Scientist: The target is the potential acrAB operon repressor from Bacillota: MGNRKEEILIVALHLFARDGYEAVSVSQIAGELDMTKGALYRHYKSKRDIFDSIVKRMEQQDGEQASDYDMPEDEKESMPEEYEDISLDDFVEYSKSMFEYWTEDDFASSFRKMLTIEQFRSEEMQNLYQQYLVSGPAEYVKELFKNMKMNHPEENAVKFYANMFFYYSLYDGAANKTKAKSQFEQMLDRIVEEMKKYEL

The starting binder is a nanobody, numbered sequentially along its chain: EVQLVESGGGLVQPGGSLTLSCAASGSIDAVNMRAWYRQAPGKKRELVAGITSLGITFYMDSVKGRFTISRDNAKNSVYLQMNSLRAEDTAVYYCAAKIYGFGPSLAYWGQGTLVTVSS

This is the structural model for those sequences.
Amino acid sequence: MGNRKEEILIVALHLFARDGYEAVSVSQIAGELDMTKGALYRHYKSKRDIFDSIVKRMEQQDGEQASDYDMPEDEKESMPEEYEDISLDDFVEYSKSMFEYWTEDDFASSFRKMLTIEQFRSEEMQNLYQQYLVSGPAEYVKELFKNMKMNHPEENAVKFYANMFFYYSLYDGAANKTKAKSQFEQMLDRIVEEMKKYEL
Amino acid sequence: EVQLVESGGGLVQPGGSLTLSCAASGSIDAVNMRAWYRQAPGKKRELVAGITSLGITFYMDSVKGRFTISRDNAKNSVYLQMNSLRAEDTAVYYCAAKIYGFGPSLAYWGQGTLVTVSS
């Protein structure tokens, strides 16, 4: 029974990622699972309720991936400042993990694709796309670079993230996903070498 | 830069109510979630309630039905209405503005406001 609600969520997300939110009907989602609309409505009030549940899942996964309540208490007590004291090696590792998350994780990559389609259809979707995939990540990198005492942190954050963002698209269209991922990692290594060269 | 200022904490009897407010200044365009956390002495800081830019709300189990988070976009503010307060709700409450990130979460934090529930 609980597994059924999960099945609906995943199927809906895959359809949204393929066709866009507006193009997918509740009948279509129910049909993929050989269930009636009525049976689906026992789990979700509407198509919007399914969408809201997808966003809620992304926020829960963010907590588990970036920071976990199972972390030692001492580390959590200094959260803002300690989170800003990330080494360059830590930045590289987080960047590789985040690239893999947005490209290879079934849920996260589907969410990214859905938002990519939807960004042009409403101000709310445009804002959500920006927060998860453009201005949010760019601001994150900017704050990291500021704490690492880099020169021109705003400009360098945009340069870095613009490259990462391009490689999402390269990965999506690549026949060889492993090669596309390797190309991103090589680019990241070169950027890091340049950062060390400037003694930033 | 986002700056957050909490208000509304204080001393209250069990069963009473308080409204916490958090005003944000600066650009919040990159912020995907506004939240209230709390920390009691000797305990971990814990998420109490959150609200996304789309108005989707989250609550820890122990506060569901008693606490309500809301936002006022015109004032760049979020509120936590706390009803049926209990002694275990005693804590310093912090508001946070969260940015979806690459590694550990980055959040801008307020300085905190103390809520004491005393019988």

All structures and outcomes here are computational predictions, not measurements. What does p.Phe102Arg + p.Pro104Thr + p.Leu106Met do?

Colleague: It is predicted to be severely damaging, so the starting design remains the reference. In CDR3, Phe102 sits in a pocket lined by target Met98, Val141, Tyr161 and Met164, while Pro104 and Leu106 lean on target Tyr83. The variant cannot be placed reliably. Burying a charge in that nonpolar pocket is a plausible cause.

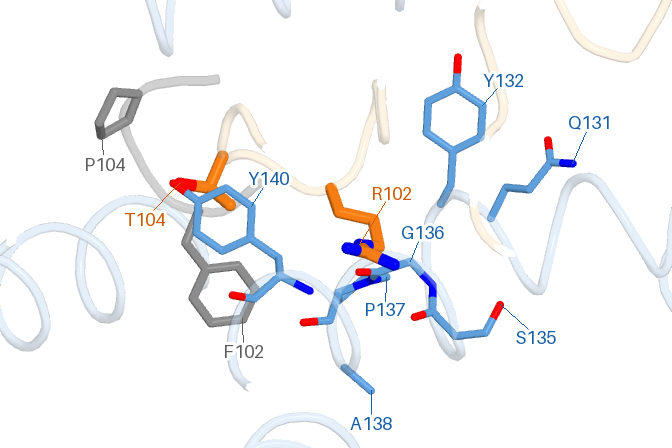
The substitutions p.Phe102Arg + p.Pro104Thr are overlaid on the earlier pose near target Pro137 and Tyr140, with old side chains gray, new ones orange and target residues blue. These views use one predicted model apiece and draw its polar contacts as dashes; the description keeps to bonds found in a majority of the models.

Scientist: What about p.Ser53Gln + p.Ser105Trp + p.Leu106Tyr?

Colleague: That design comes out far behind in the prediction. In CDR2, Gln53 touches target Gln131 without serine's hydrogen bond. Trp105 reaches target Tyr69, and Tyr106 loses leucine's contact with target Glu143. The binder shifts, perhaps to accommodate the larger rings, and its Asn32 and Phe58 lose their hold on target Glu59.

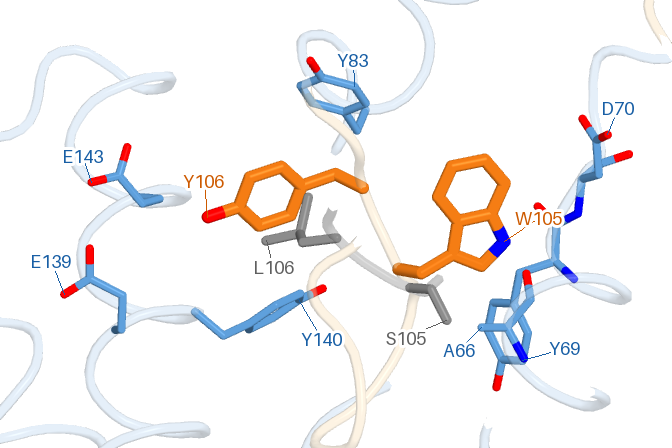
The substitutions p.Ser105Trp + p.Leu106Tyr appear with target Tyr69, Tyr83 and Tyr140.

Scientist: And p.Asn32Lys + p.Leu54Val + p.Ile56Lys?

Colleague: It is expected to be a much weaker binder. In the reference, Asn32 of CDR1 hydrogen-bonds to target Glu59, while Leu54 and Ile56 cover a patch including target Val55 and Leu128. The new arrangement is too uncertain to interpret, but nearby acids evidently do not guarantee that lysines fit.

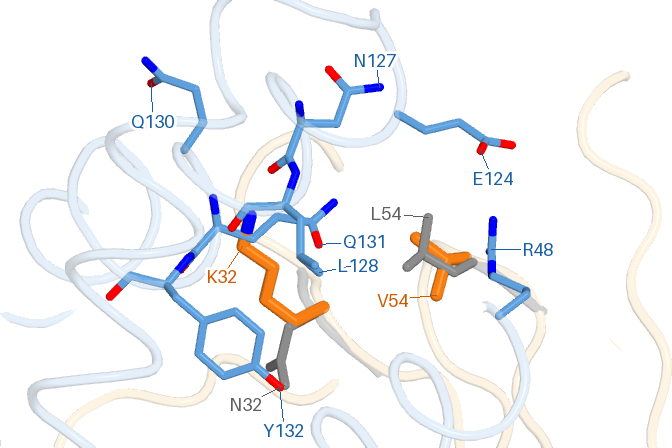
The substitutions p.Leu54Val + p.Asn32Lys are overlaid on the earlier pose near target Leu128 and Gln131.

Scientist: How does p.Leu54Ile + p.Tyr100Arg + p.Ala107Tyr fare?

Colleague: It is predicted to bind more tightly and becomes the reference. Arg100 keeps tyrosine's packing against target Asp62 and Tyr132 and adds salt bridges to target Glu59 and Asp62. As the pose adjusts, binder Lys98 also pairs with that glutamate. Ile54 stays against target Leu128, and Tyr107 hardly reaches the target. Charge pairing is the likeliest benefit, though this design does not isolate it.

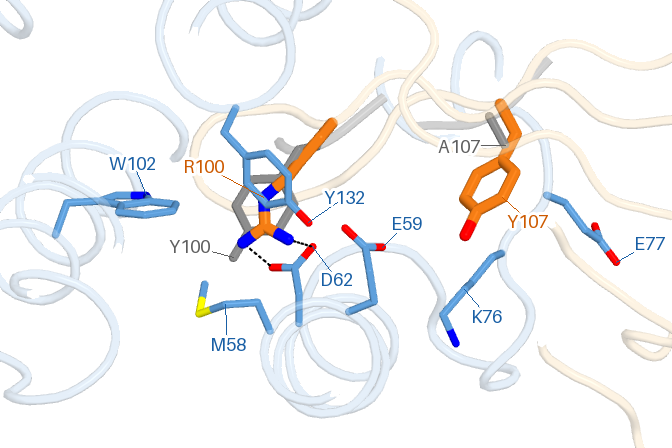
The substitutions p.Tyr100Arg + p.Ala107Tyr appear with target Glu59, Asp62 and Tyr132.

Scientist: What happens with p.Ser53Gln + p.Gly103Trp?

Colleague: The pair is predicted to be tolerated, without gain, so the reference stays. Glycine makes little contact, whereas Trp103 meets target Tyr69, Met98 and Tyr101 and forms backbone hydrogen bonds to target Tyr94 and Tyr140. Position 53 again loses its hydrogen bond, so gains and losses may cancel.

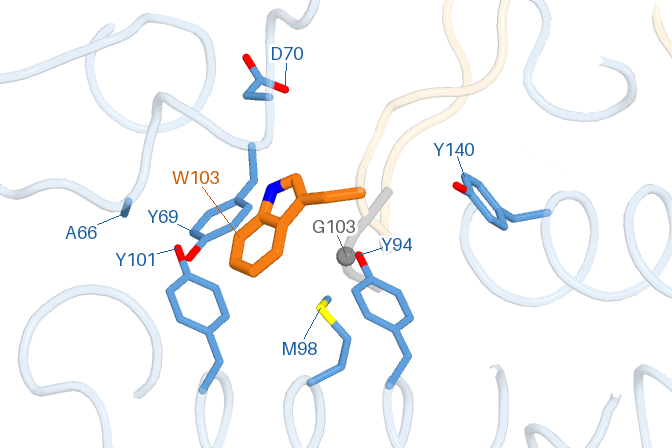
The substitution p.Gly103Trp appears with target Tyr69, Met98 and Tyr101.

Scientist: And p.Val31His + p.Ile99His?

Colleague: They are predicted to weaken binding greatly. Val31 only grazes target Gln131, but Ile99 lies against target Gly136 and Glu139. A polar ring may fit poorly against that helix surface, although there is no dependable pose to confirm it.

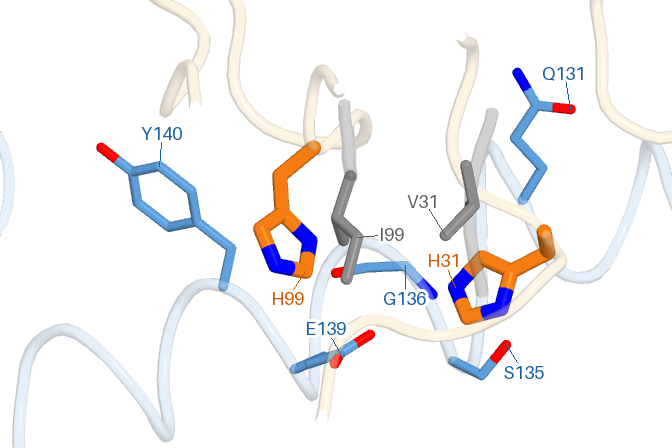
The substitutions p.Val31His + p.Ile99His appear with target Gln131, Gly136 and Glu139.

Scientist: What does p.Phe102Ile + p.Pro104Gly do?

Colleague: It is predicted to be advantageous, and both substitutions carry forward. Ile102 occupies the same pocket as phenylalanine, against target Phe91, Met98, Tyr161 and Met164. Gly104 trades proline's packing on target Tyr140 for a backbone hydrogen bond to target Tyr94. A more flexible loop may seat the smaller side chain better.

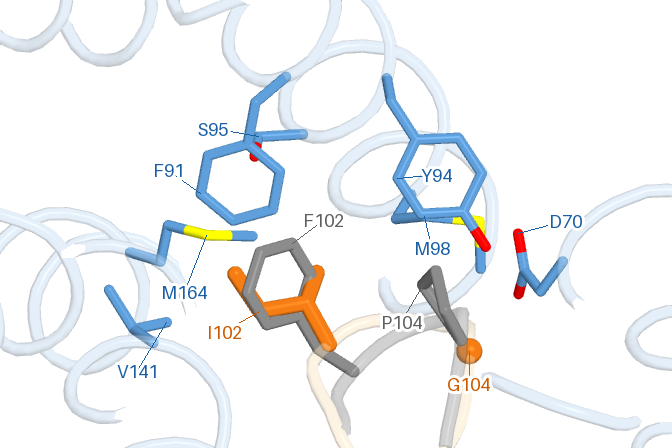
The substitutions p.Phe102Ile + p.Pro104Gly appear with target Phe91, Tyr94 and Met98.

Scientist: How about p.Arg100Tyr + p.Ser105Leu + p.Tyr107Met?

Colleague: This design is predicted to bind more weakly. Tyr100 still touches target Asp62 and Tyr132 but cannot form arginine's salt bridges. Leu105 gains contact with target Ala66 and a backbone hydrogen bond to target Tyr83, while Met107 stays peripheral. The lost charge probably outweighs those additions.

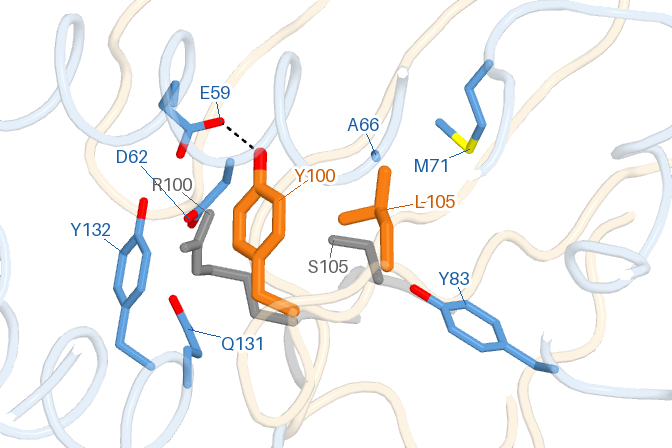
The substitutions p.Arg100Tyr + p.Ser105Leu appear with target Glu59, Asp62 and Ala66.

Scientist: What comes of p.Thr52Leu + p.Ile56Val + p.Phe58Asp?

Colleague: It comes out ahead in the prediction and is the new reference. Leu52 rests against target Glu59, which threonine scarcely reaches. Val56 keeps contact with target Asp52 and Lys56 but leaves Val55. Asp58 gives up phenylalanine's packing and only brushes target Lys56, whose charge may suit it. The contacts alone do not clearly explain the gain.

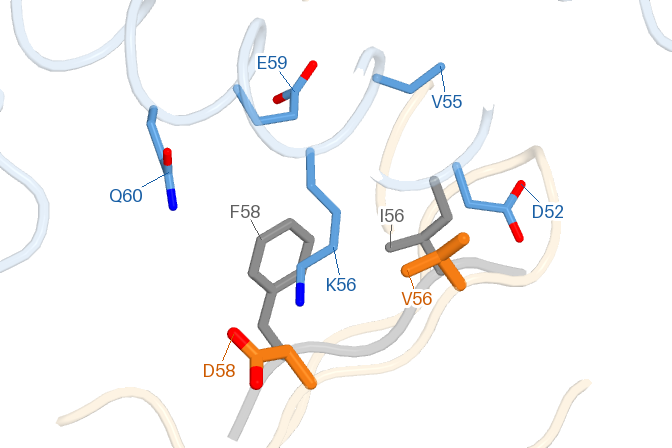
The substitutions p.Ile56Val + p.Phe58Asp appear with target Asp52, Lys56 and Glu59.

Scientist: And p.Val31His + p.Arg100Ile + p.Gly104Lys?

Colleague: Predicted binding is far weaker. Ile100 loses the salt bridges to target Glu59 and Asp62 and a hydrogen bond to the backbone of target Met58. His31 and Lys104 preserve their positions' backbone hydrogen bonds, but the binder shifts, breaking the bonds from its Glu1 and Ser27 to target Glu139. Losing arginine probably contributes, and the other substitutions may too.

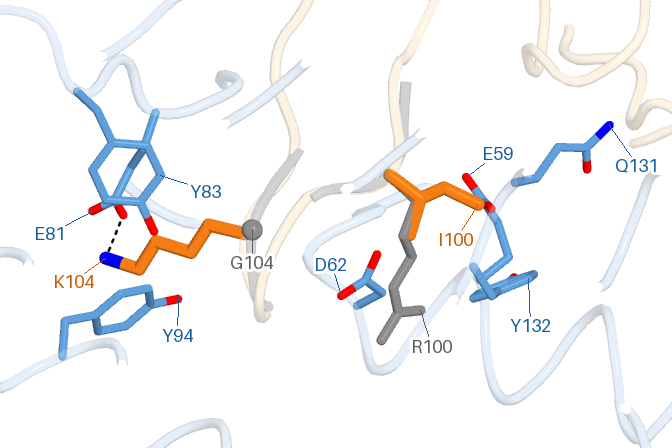
The substitutions p.Arg100Ile + p.Gly104Lys appear with target Glu59, Asp62 and Tyr94.

Scientist: What about p.Arg100Gly + p.Leu106Met?

Colleague: It comes out behind in the prediction. Met106 keeps leucine's contacts with target Tyr140 and Glu143 and adds Tyr83 and Leu144. Gly100, however, has no side chain to offer the target's acidic pair, which again suggests that arginine matters there.

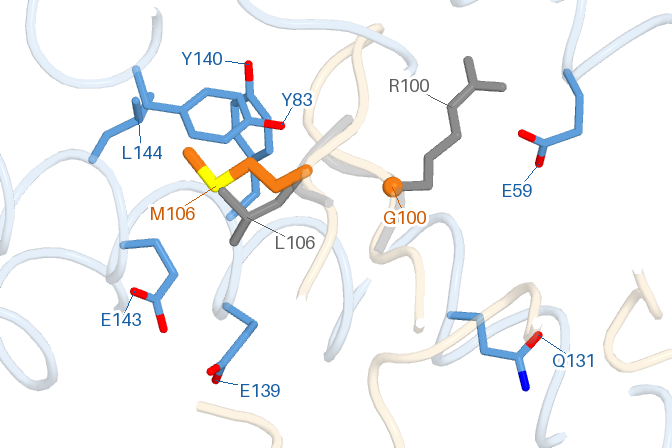
The substitutions p.Arg100Gly + p.Leu106Met appear with target Glu59, Tyr140 and Leu144.

Scientist: How does p.Met33Glu + p.Ile102Pro + p.Gly104Leu compare?

Colleague: It is predicted to be damaging. Met33 has no steady partner, whereas Glu33 brings a negative charge near target Glu59. Pro102 loses isoleucine's reach to target Phe91, Tyr161 and Met164, though Leu104 adds packing around target Tyr94. Repulsion, an underfilled pocket or a stiffer loop could each be responsible.

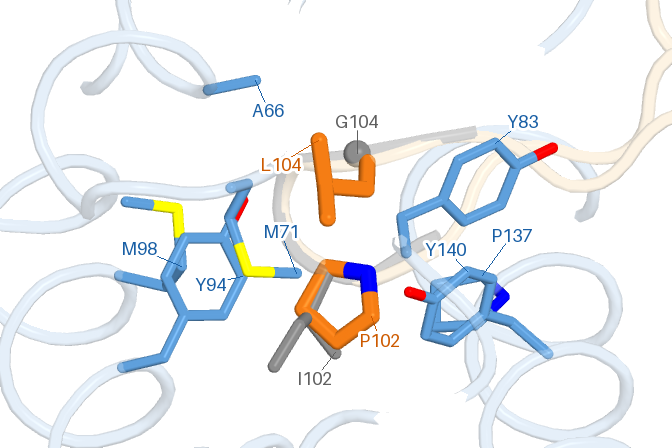
The substitutions p.Ile102Pro + p.Gly104Leu appear with target Tyr94, Met98 and Tyr140.

Scientist: And p.Met33Tyr + p.Arg34Met + p.Ile102Leu?

Colleague: That design comes out level in the prediction and is not adopted. Binder positions 33 and 34 make no lasting target contact before or after. Leu102 keeps isoleucine's pocket contacts and adds target Val141, so either branched hydrophobic side chain seems to fit.

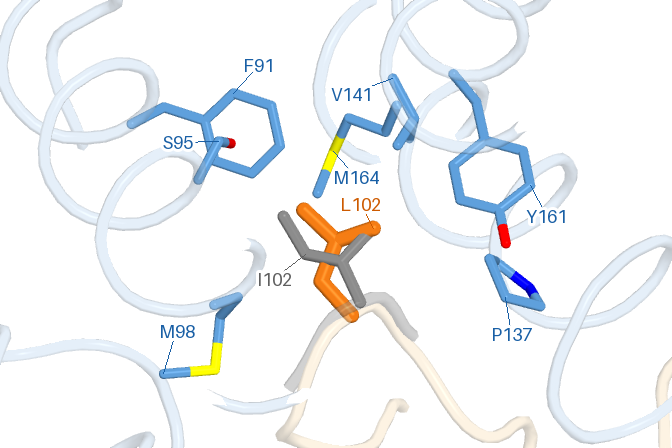
The substitution p.Ile102Leu appears with target Phe91, Val141 and Met164.

Scientist: What does p.Ile54Arg + p.Gly103Met do?

Colleague: Predicted binding is about the same, so the reference holds. Arg54 leaves target Leu128 and forms salt bridges with target Asp52 and Asp68, but approaches the like charge of target Arg48. Met103 enters the nonpolar pocket, reaching target Phe91 and Met164. The pose shifts, and binder Asn32 and Leu52 lose their interactions with target Glu59, possibly offsetting the gains.

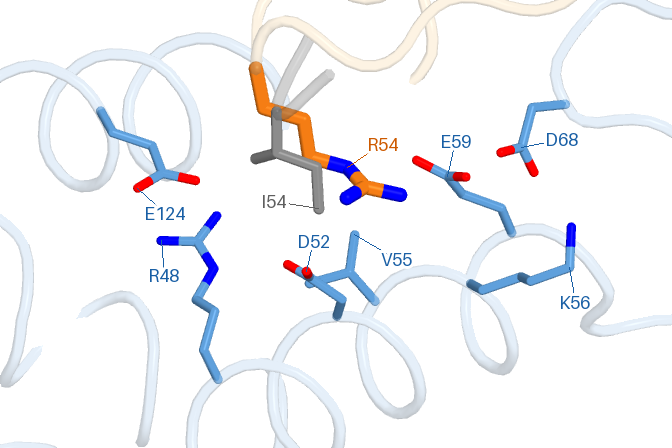
The substitution p.Ile54Arg appears with target Arg48, Asp52 and Asp68.

Scientist: How about p.Ala30Tyr + p.Gly103Val?

Colleague: It is expected to be a weaker binder. Tyr30 keeps alanine's contact with target Ser135 and extends to Glu139, while Val103 gains packing on target Met71, Tyr94 and Met98. Yet binder Glu1 and Ser27 lose their hydrogen bonds to target Glu139, perhaps displaced by the tyrosine.

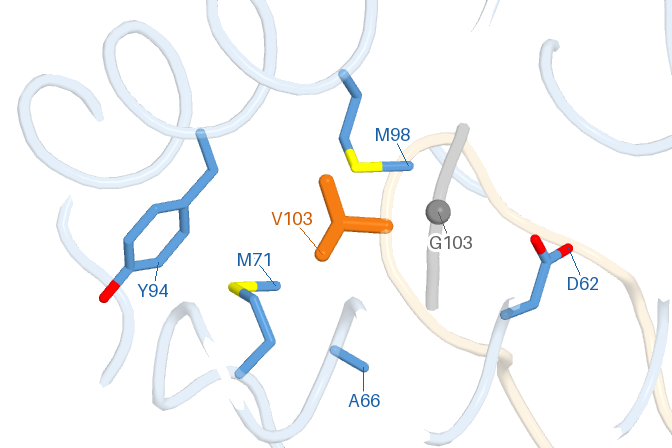
The substitution p.Gly103Val appears with target Met71, Tyr94 and Met98.

Scientist: What happens with p.Asn32Ser + p.Tyr108Lys?

Colleague: They are predicted to be tolerated, leaving the reference unchanged. Ser32 retains the hydrogen bond to target Glu59 but loses packing on target Gln131. Lys108 forms a salt bridge with target Glu143, which tyrosine only skims. Competition from water may limit that bridge's value.

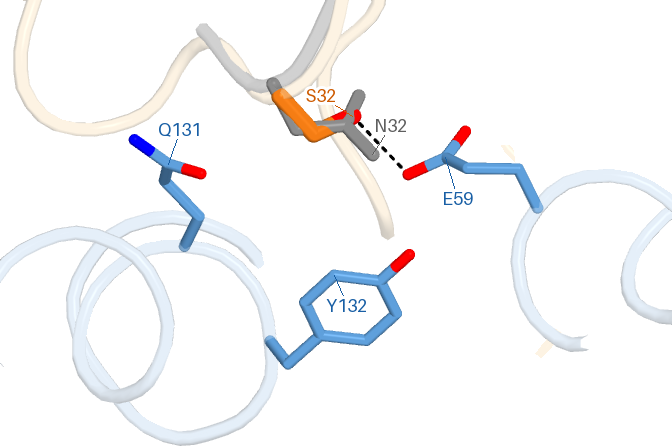
The substitution p.Asn32Ser appears with target Glu59 and Gln131.

Scientist: And p.Asp29His + p.Leu52Ile + p.Ile99Ser?

Colleague: The combination is predicted to weaken binding. Binder position 29 remains marginal, and Ile52 touches target Val55 instead of Glu59. Ser99 loses isoleucine's packing on target Gly136 and Glu139, and binder Ala30 leaves target Ser135. Like the earlier histidine design, this suggests that position 99 needs nonpolar bulk, though neither isolates it.

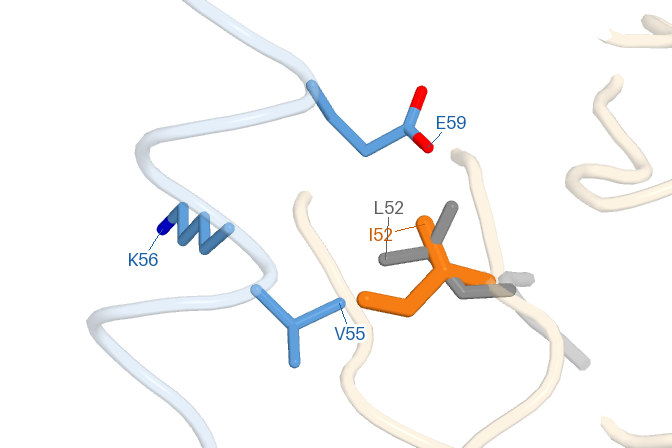
The substitution p.Leu52Ile appears with target Val55, Lys56 and Glu59.

Scientist: Which design is best overall?

Colleague: The one combining p.Thr52Leu + p.Leu54Ile + p.Ile56Val + p.Phe58Asp + p.Tyr100Arg + p.Phe102Ile + p.Pro104Gly + p.Ala107Tyr. It is predicted to bind much more tightly than the starting design, with a confidently modelled interface. Its sequence is: EVQLVESGGGLVQPGGSLTLSCAASGSIDAVNMRAWYRQAPGKKRELVAGILSIGVTDYMDSVKGRFTISRDNAKNSVYLQMNSLRAEDTAVYYCAAKIRGIGGSLYYWGQGTLVTVSS

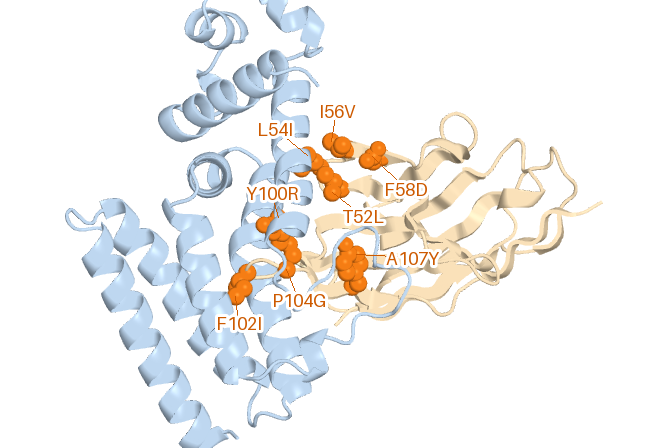
The whole final complex shows the target in pale blue and the binder in pale orange, with side chains that differ from the start as orange spheres.

Scientist: So what does this target want from a binder?

Colleague: The predictions favor a CDR3 with two anchors: arginine at 100, pairing with target Glu59 and Asp62, and isoleucine or leucine at 102, filling the pocket around target Phe91, Met98, Tyr161 and Met164. Beside these, they favor isoleucine at 99 against target Gly136 and glycine at 104, whose backbone bonds to target Tyr94. Support comes from a small hydrogen-bonding residue at binder position 32, serine at 53, and aliphatic side chains at 52, 54 and 56.

Because substitutions come in groups, these individual preferences are inferences. The predictions argue against removing arginine at 100, putting a charge or proline at 102, making 99 polar, or placing an acid at 33 near target Glu59. Added bulk also brings no predicted advantage when it costs existing hydrogen bonds.